# Reading a nanobody interface with a bacterial DUF4911 protein

A phenylalanine on a strand of the target, a bacterial DUF4911 domain-containing protein, lay at the heart of this binding site. The starting nanobody gathered a tryptophan, an alanine and a leucine around it, while its binding loops, the CDRs, reached toward a serine-bearing loop, a helix and the end of the target chain.

Target sequence: MKPEAPGVPVEAGAPFTVESVGSDQLVRLHFFVPRAAVSTTRFILEGYDHLGVQTSEPGSSHVTWTVPAALRPDAEALLADLLTRLR

Starting nanobody sequence: QVQLVESGGGLVQAGGSLRLSCAASGFTFPIEAMAWYRQAPGKEREWVAAIEVDSGITRYADSVKGRFTISRDNAKNTVYLQMNSLKPEDTAVYYCNVLVLLGSLSADQYWGQGTQVTVSA

Here is the predicted structure of the unmutated complex.
């Protein structure tokens, strides 16, 4: 498969990757936002009771949402919408 | 015009090493971070490593910690991935990615064309 032309932005709603953990009981969603936006993504996730937990290292633009596998579709939908809004 | 040009892929025996390069040019907005991803045939793309442009802080996926090192040449806007102790499961197309700031909370991502890494037993 040939990739799209170099430098073309990734389609909206796709700029995260998913990792299964905990014997497939949990998933991690890995994504990147400006460092200044990391507290915004945490605040938004926390507004959805029991959906998941955000972790990130100080000073990093790399963010992880850890959510129950059963809630993966909900978390992906929220994250895709959030990342579109942060463009 | 914006360009991301990856190089350094190839065929290597297990236990060997490769160094990938990604040269970024033509960006008019600041680059916040640069990253490597990979995708093996029939699998979803996965994140491998990232480096923050300003601070130099690095992050790695668990599967590559201790074997891969991401680094950056600030003068050339070039990011590298030094891959040591390669395993057949590292076989994939490796993609460069840059996170570009459009505003304080606003960003976009750009992808390179990919470079093939094949690790034989």
């Amino acid at each position: 498969m040939k990739p799209e032309a170099p430098g073309v932005p990734v389609e909206a709603g796709a700029p995260f990757t998913v990792e299964s953990v905990g014997s497939d009981q949990l998933v991690r969603l890995h994504f990147f936002v400006p460092r200044a936006a990391v507290s915004t993504t945490r605040f938004i996730l926390e507004g959805y009771d029991h959906l998941g937990v955000q972790t990130s290292e100080p000073g990093s633009s790399h963010v992880t949402w850890t959510v129950p596998a059963a809630l993966r579709p909900d978390a992906e939908a929220l994250l895709a919408d959030l990342l579109t809004r942060l463009r | 015009q914006v360009q991301l040009v990856e190089s350094g892929g190839g065929l290597v025996q297990a236990g060997g090493s490769l160094r990938l390069s990604c040269a970024a040019s033509g960006f008019t907005f600041p680059i916040e971070a640069m990253a490597w991803y990979r995708q093996a045939p029939g699998k979803e793309r996965e994140w491998v490593a990232a480096i923050e442009v300003d601070s130099g802080i690095t992050r790695y996926a668990d599967s590559v910690k201790g074997r891969f090192t991401i680094s950056r040449d600030n003068a050339k806007n070039t990011v590298y991935l030094q891959m040591n102790s390669l395993k057949p499961e590292d076989t994939a197309v490796y993609y460069c990615n840059v996170l570009v700031l459009l505003g304080s909370l606003s960003a976009d991502q750009y992808w390179g064309q990919g470079t093939q890494v094949t690790v034989s037993a």

However plausible they seem, all the structures and binding effects described here were computed, and none was measured. Numbering runs sequentially along each chain and follows no antibody scheme. Residues belong to the nanobody unless identified as the target's.

## CDR2 at the serine loop and CDR3 at the helix

In terms of predicted binding, Glu52Asp with Leu105Gln was an improvement over the starting design. In CDR2, Glu52 had hydrogen-bonded to the side chain and backbone of target Ser61. Aspartate, one carbon shorter, kept those bonds and added one to target Ser60. In CDR3, Leu105 had rested against target Ala36 and Ala37. Glutamine stayed against the latter, while hydrogen-bonding to target Thr40 and the backbone of target Ala36. Either gain in polar contact could have helped, and both mutations were carried forward.

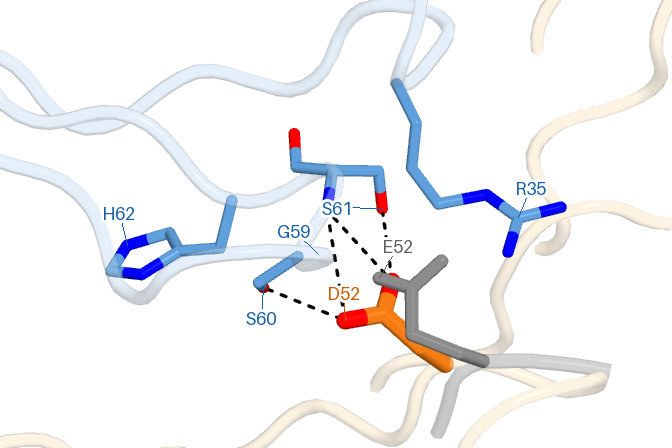
Glu52Asp is shown with the old side chain in gray, the new one in orange, and target residues including Ser60 and Ser61 in blue. These views use one predicted model apiece and draw its polar contacts as dashes; the text counts only contacts that most of the models share.

What Asp52Val and Ser104Thr did was sharply reduce predicted binding relative to the best design so far. The mutant could not be placed reliably on the target and was dropped. Valine cannot make the side-chain hydrogen bonds that Asp52 had offered the target's serines, whereas Ser104 had only grazed the helix, so position 52 was the likelier cause.

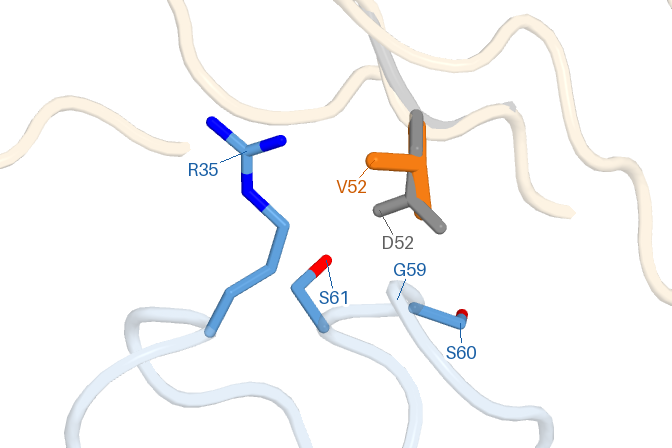
Asp52Val is laid onto the earlier design's pose beside target Gly59, Ser60 and Ser61.

Applied to the best design so far, Gln105Thr with Ala107Val strongly disfavored modelled binding. No dependable complex emerged, and neither mutation was kept. Ala107 had sat against target Pro34, its backbone bonded to that of target Leu86. A branched valine may have crowded that close approach, and threonine may have been too short to replace the bonds of Gln105.

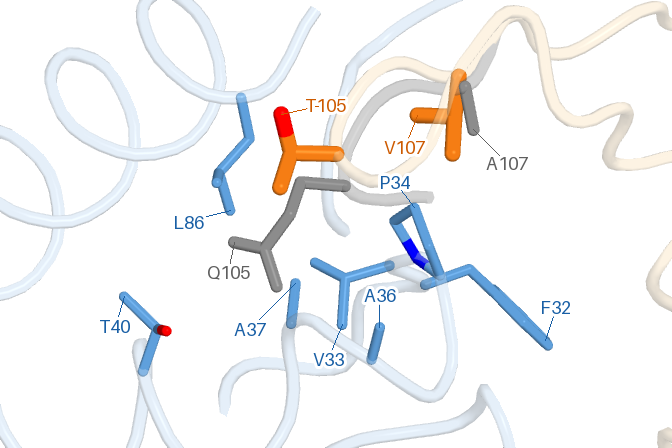
Ala107Val and Gln105Thr appear with target Pro34, Ala36, Ala37, Thr40 and Leu86.

The Asp52Glu and Ser106Tyr mutations severely compromised predicted affinity for the target. The mutant had no trustworthy pose and was set aside. Glutamate had been accommodated at position 52 in the starting design, so its return seemed an incomplete explanation. Ser106 had only skimmed target Pro34, Leu86 and Arg87, and a rigid aromatic ring may have fitted poorly there.

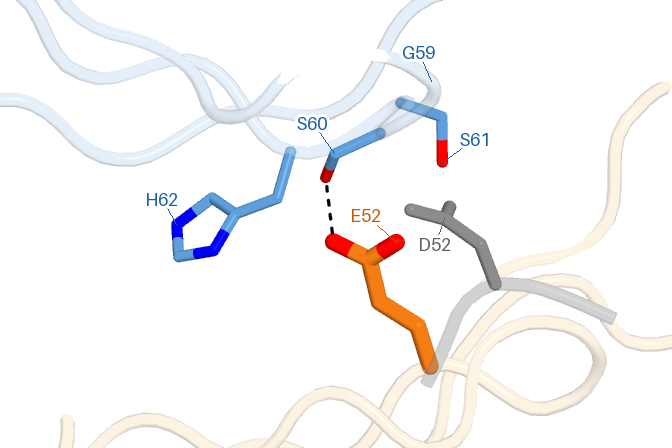
Asp52Glu is drawn beside target Gly59, Ser60, Ser61 and His62.

For Gln105Glu with Ser106Met, the model expected binding to hold. Glu105 kept the hydrogen bond to target Thr40 but lost the one to the target Ala36 backbone, consistent with a carboxylate having no hydrogen to donate. The flexible Met106 lay against target Leu86 and Arg87, and Arg59 gained a salt bridge to target Glu57. Gains and losses may have cancelled, and the best design so far stayed unchanged.

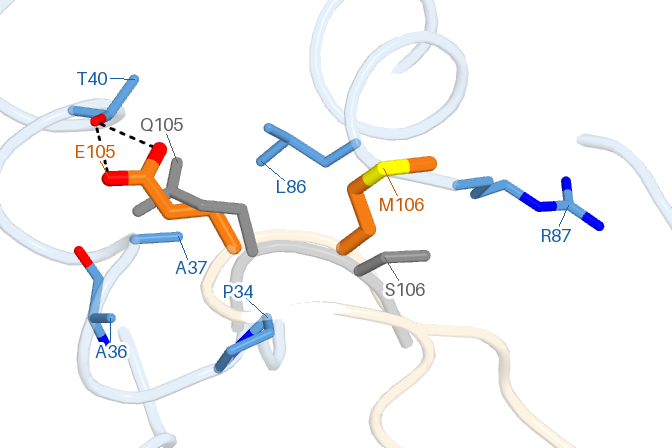
Gln105Glu and Ser106Met are shown with target Ala36, Ala37, Thr40, Leu86 and Arg87.

## Target Arg35 and the base of CDR3

In terms of predicted binding, Asp54Tyr with Tyr110Leu was a large step backward. The model found no convincing placement, and the pair was discarded. Asp54 had formed a salt bridge with target Arg35, which neutral tyrosine could not preserve. Tyr110 had made no consistent target contact, although replacing it could have altered the shape of CDR3.

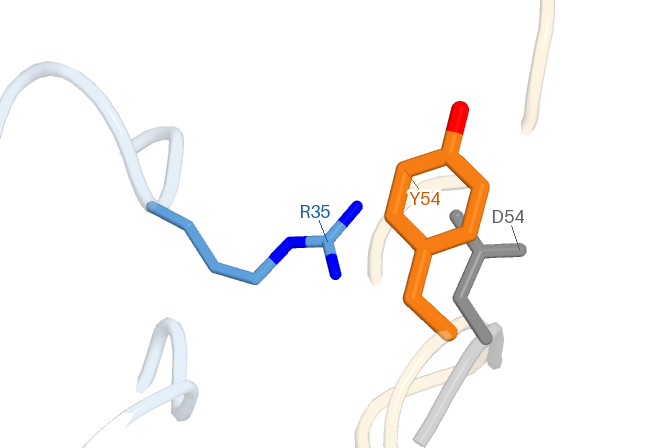
Asp54Tyr is overlaid on the earlier design's pose next to target Arg35.

What Asp54Glu and Gln109Asn did was boost predicted binding. Glu54 retained the negative charge and still lay against target Arg35, though without the salt bridge in this model. Gln109 had only brushed target Pro15 and Phe32, whereas the shorter asparagine settled against target Gly13 and Pro15. That closer fit was a possible explanation, but neither mutation was tested alone. Both entered the best design so far.

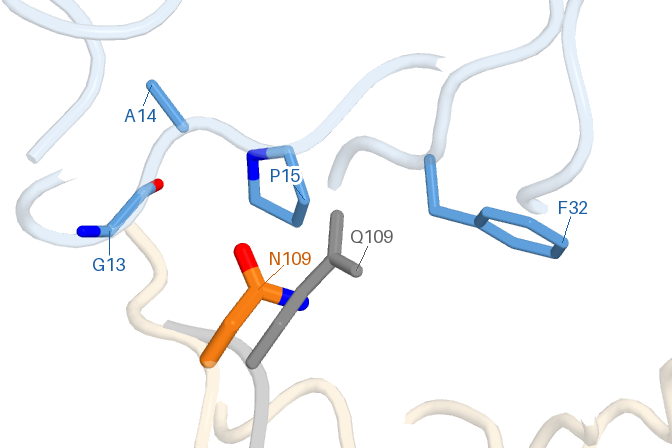
Gln109Asn appears among target Gly13, Ala14, Pro15 and Phe32.

## Around the serine loop and the target's C-terminus

Applied to the best design so far, Ala33Ser with Ser55Asn favored binding in the model. Ala33, in CDR1, had scarcely reached target Ser61, and the added hydroxyl made a hydrogen bond to it. Likewise, Asn55 turned a glancing contact with target Gly59 into a hydrogen bond to its backbone. A loop of glycine and serines exposes backbone groups and hydroxyls, which probably suited these compact polar side chains. Both mutations were carried forward.

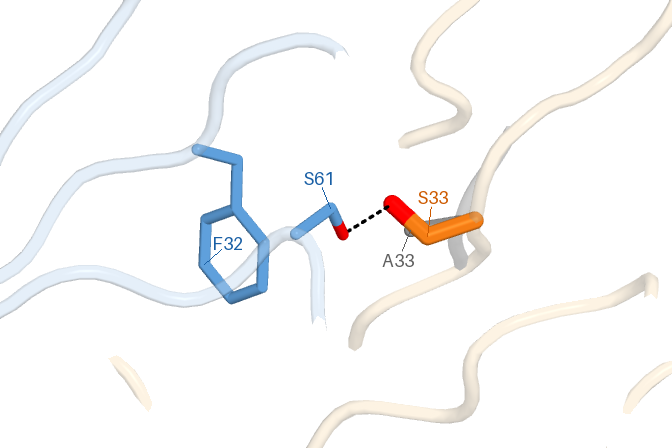
Ala33Ser is shown beside target Phe32 and Ser61.

The Ser106Ala and Ala107Thr mutations compromised computed affinity. In the best design so far, Ser106 now hydrogen-bonded to the backbone of target Leu86, and alanine lost that bond. Thr107 still touched target Pro34 but gave up the backbone pairing with target Leu86. Together these losses suggested a looser hold on the end of the target chain, and the mutant was dropped.

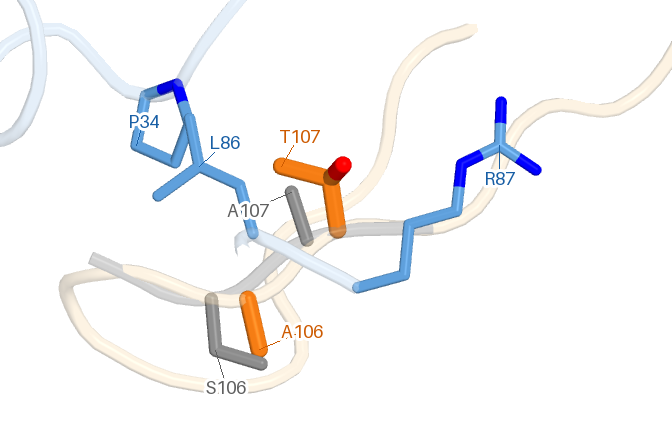
Ala107Thr and Ser106Ala are drawn with target Pro34, Leu86 and Arg87.

For Ser33Ala with Asp52Lys, the model expected binding to fall steeply. No reliable arrangement was found, and neither change was kept. The pair removed the hydroxyl and carboxylate that had bonded to the target's serines. Lysine also brought a long, positive side chain into the neighborhood of target Arg35, which may have added crowding or repulsion.

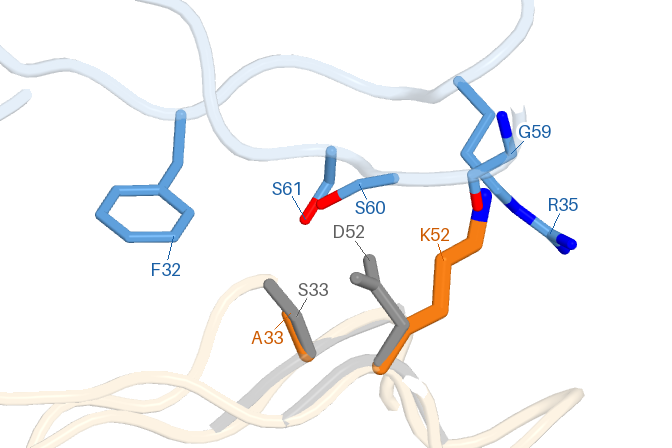
Asp52Lys and Ser33Ala are laid onto the earlier design's pose near target Phe32, Arg35, Ser60 and Ser61.

In terms of predicted binding, Asn55Arg with Arg59His was a step backward. Arg55 still touched target Gly59, but lost the backbone hydrogen bond and placed its positive charge near target Arg35. His59 stayed against target Glu57 and His62, exchanging the salt bridge with the former for a hydrogen bond to target Ser60. Ile57 also lost contact with target Gly59. Poorer charge matching apparently outweighed new contacts from Trp47 to target Thr17 and from Ser106 to target Arg87. The pair was not retained.

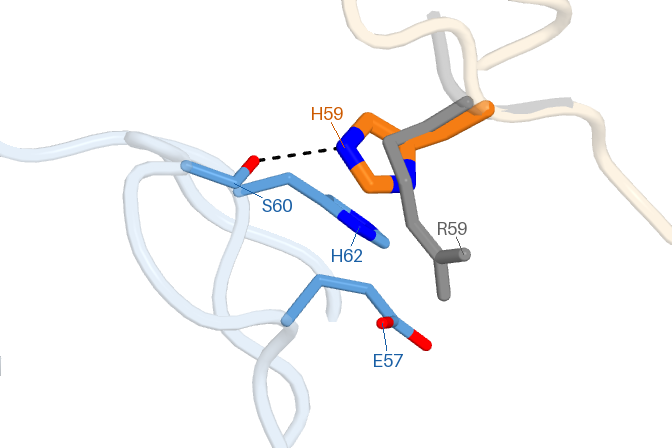
Arg59His appears with target Glu57, Ser60 and His62.

What Ser33Arg and Ser104Asn did was reduce modelled binding. Arg33 leaned on target Phe32 in place of bonding to target Ser61, and Asp52 lost its hold on target Ser60. Position 104 remained peripheral with either side chain. The likeliest reading was that the bulky arginine disturbed the polar network around it, and the mutant was set aside.

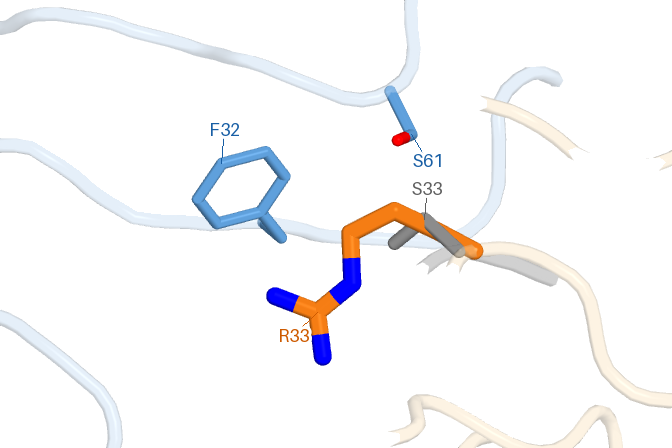
Ser33Arg is drawn next to target Phe32 and Ser61.

Applied to the best design so far, Ile57His with Arg59His disfavored predicted binding. Ile57 had rested on target Gly59, whereas histidine only grazed target Pro58. His59 again bonded to target Ser60 and lacked the salt bridge to target Glu57, this time also losing contact with target His62. Being shorter and mostly uncharged, histidine seemed a poor substitute for arginine opposite an acid. Neither mutation was kept.

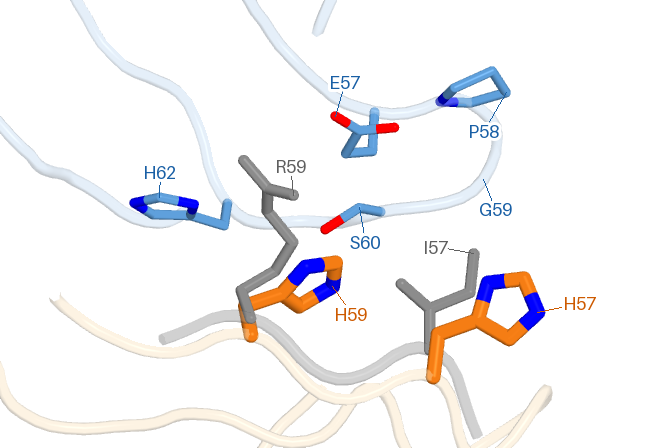
Arg59His and Ile57His are shown along target Glu57, Pro58, Gly59, Ser60 and His62.

The Arg59Asn and Ala107Trp mutations weakened predicted affinity. Asn59 bonded to target Ser60 but gave up target Glu57. Trp107 spread across target Val33, Pro34, Ala37, Leu86 and Arg87, and its backbone hydrogen bond shifted from target Leu86 to Arg87. Leu99 and Gln113 also gained contacts, but Gln105 lost its grip on the helix. The large ring may have made its contacts at a neighbor's expense, and the pair was discarded.

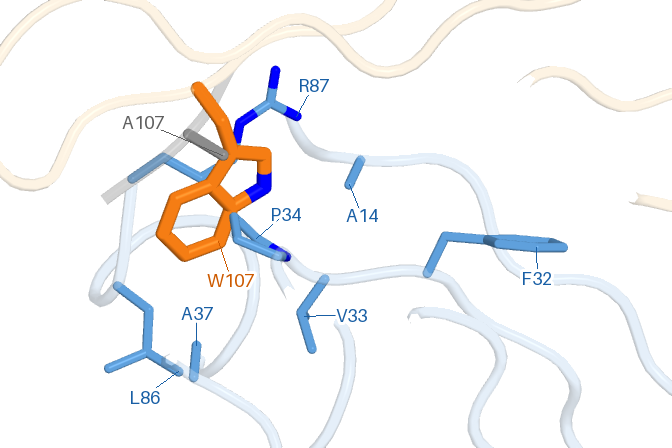
Ala107Trp appears among target Val33, Pro34, Ala37, Leu86 and Arg87.

For Asp52Leu with Glu54Asp, the model expected binding to fall sharply. The mutant had no credible placement and was dropped. Glu54 had by now formed a salt bridge with target Arg35, but aspartate had done the same in earlier designs. Suspicion therefore fell on Leu52, which resembles aspartate in shape but has no side-chain groups to bond with the target's serines.

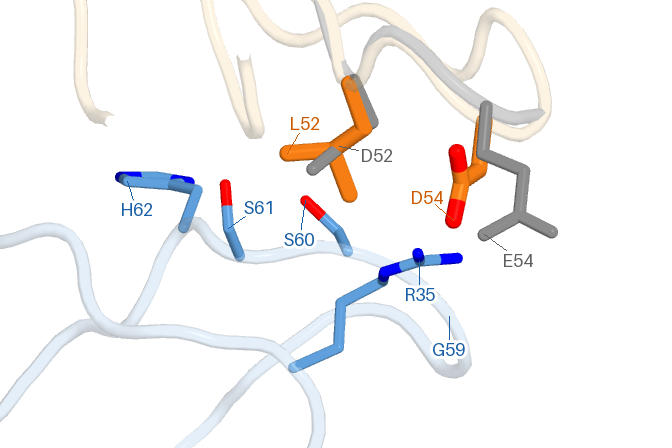
Asp52Leu and Glu54Asp are overlaid on the earlier design's pose with target Arg35, Ser60 and Ser61.

## The helical surface and the central phenylalanine

In terms of predicted binding, Gln105Ile with Ser106Leu was neither a gain nor a loss. Hydrogen bonds to target Ala36, Thr40 and Leu86 disappeared. In exchange, Ile105 nestled against target Ala36, Ala37 and Leu86, and Leu106 against target Leu86 and Arg87. This partly nonpolar surface seemed to accept hydrophobic contact in place of polar bonds. The best design so far was left as it was.

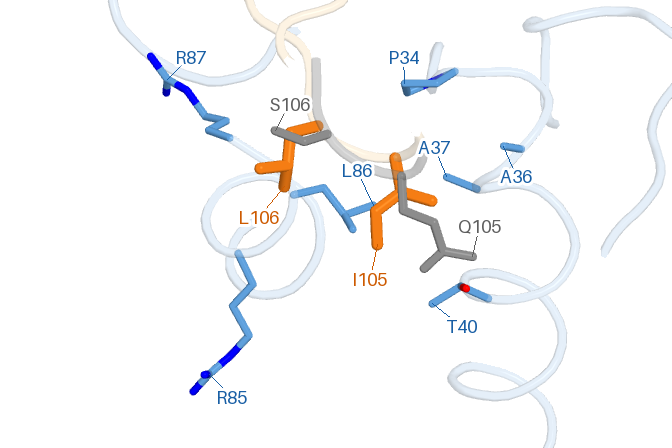
Gln105Ile and Ser106Leu are drawn with target Ala36, Ala37, Thr40, Leu86 and Arg87.

What Ile57Arg and Asn97Tyr did was greatly reduce predicted binding. Arg57 lost the contact with target Gly59 and only skimmed target Pro58. Asn97 had lacked a regular target partner, while Tyr97 met target Pro15 and Phe32. Ser33, Ala35 and Tyr37 also gained contact with that phenylalanine. The contacts did not explain so large a decline, though the added ring might have strained the center of the interface. Neither mutation was kept.

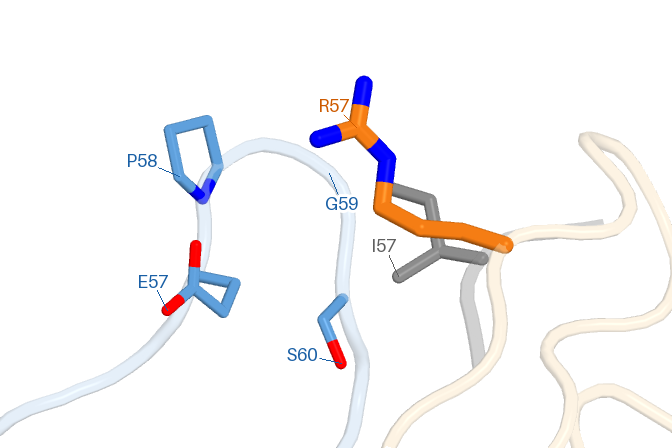
Ile57Arg is shown beside target Glu57, Pro58, Gly59 and Ser60.

## The interface as a whole

The best design overall carried Ala33Ser, Glu52Asp, Asp54Glu, Ser55Asn, Leu105Gln and Gln109Asn, and was predicted to bind far better than the starting nanobody.

Final sequence: QVQLVESGGGLVQAGGSLRLSCAASGFTFPIESMAWYRQAPGKEREWVAAIDVENGITRYADSVKGRFTISRDNAKNTVYLQMNSLKPEDTAVYYCNVLVLLGSQSADNYWGQGTQVTVSA

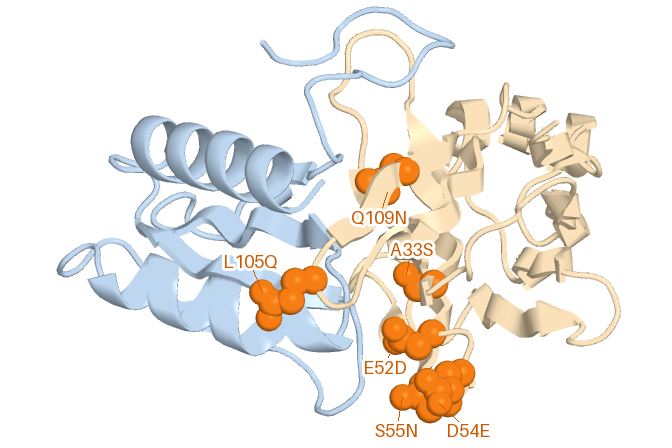
The final complex is shown with the target in pale blue, the nanobody in pale orange, and side chains that differ from the start as orange spheres.

The predictions favored a nonpolar center with closely fitted polar contacts around it. Trp47, Ala50 and Leu99 covered target Phe32, and Leu101 met target Pro34, while Glu32, Glu44, Asp62 and Asp108 paired with target Arg35, Arg72, Arg28 and Arg87, respectively. These nanobody positions were never varied, and all mutations came in pairs, so preferences at single positions remained inferences.

At the target's serine loop, the model preferred short hydrogen-bonding side chains in Ser33, Asp52 and Asn55, with the nonpolar Ile57 alongside. It also favored an acid at position 54 facing target Arg35 and an arginine at position 59 facing target Glu57. In CDR3, it favored a small Ala107 that let the backbone pair with target Leu86, and a compact Asn109 near target Pro15. Positions 105 and 106 were more permissive, accepting either the polar pair or suitably shaped aliphatic side chains.

The changes to avoid, as far as the predictions went, were hydrophobic or positive residues at position 52, arginine at 33, 55 or 57, loss of charge at 54 or 59, tyrosine at 97 or 106, and added bulk at 107.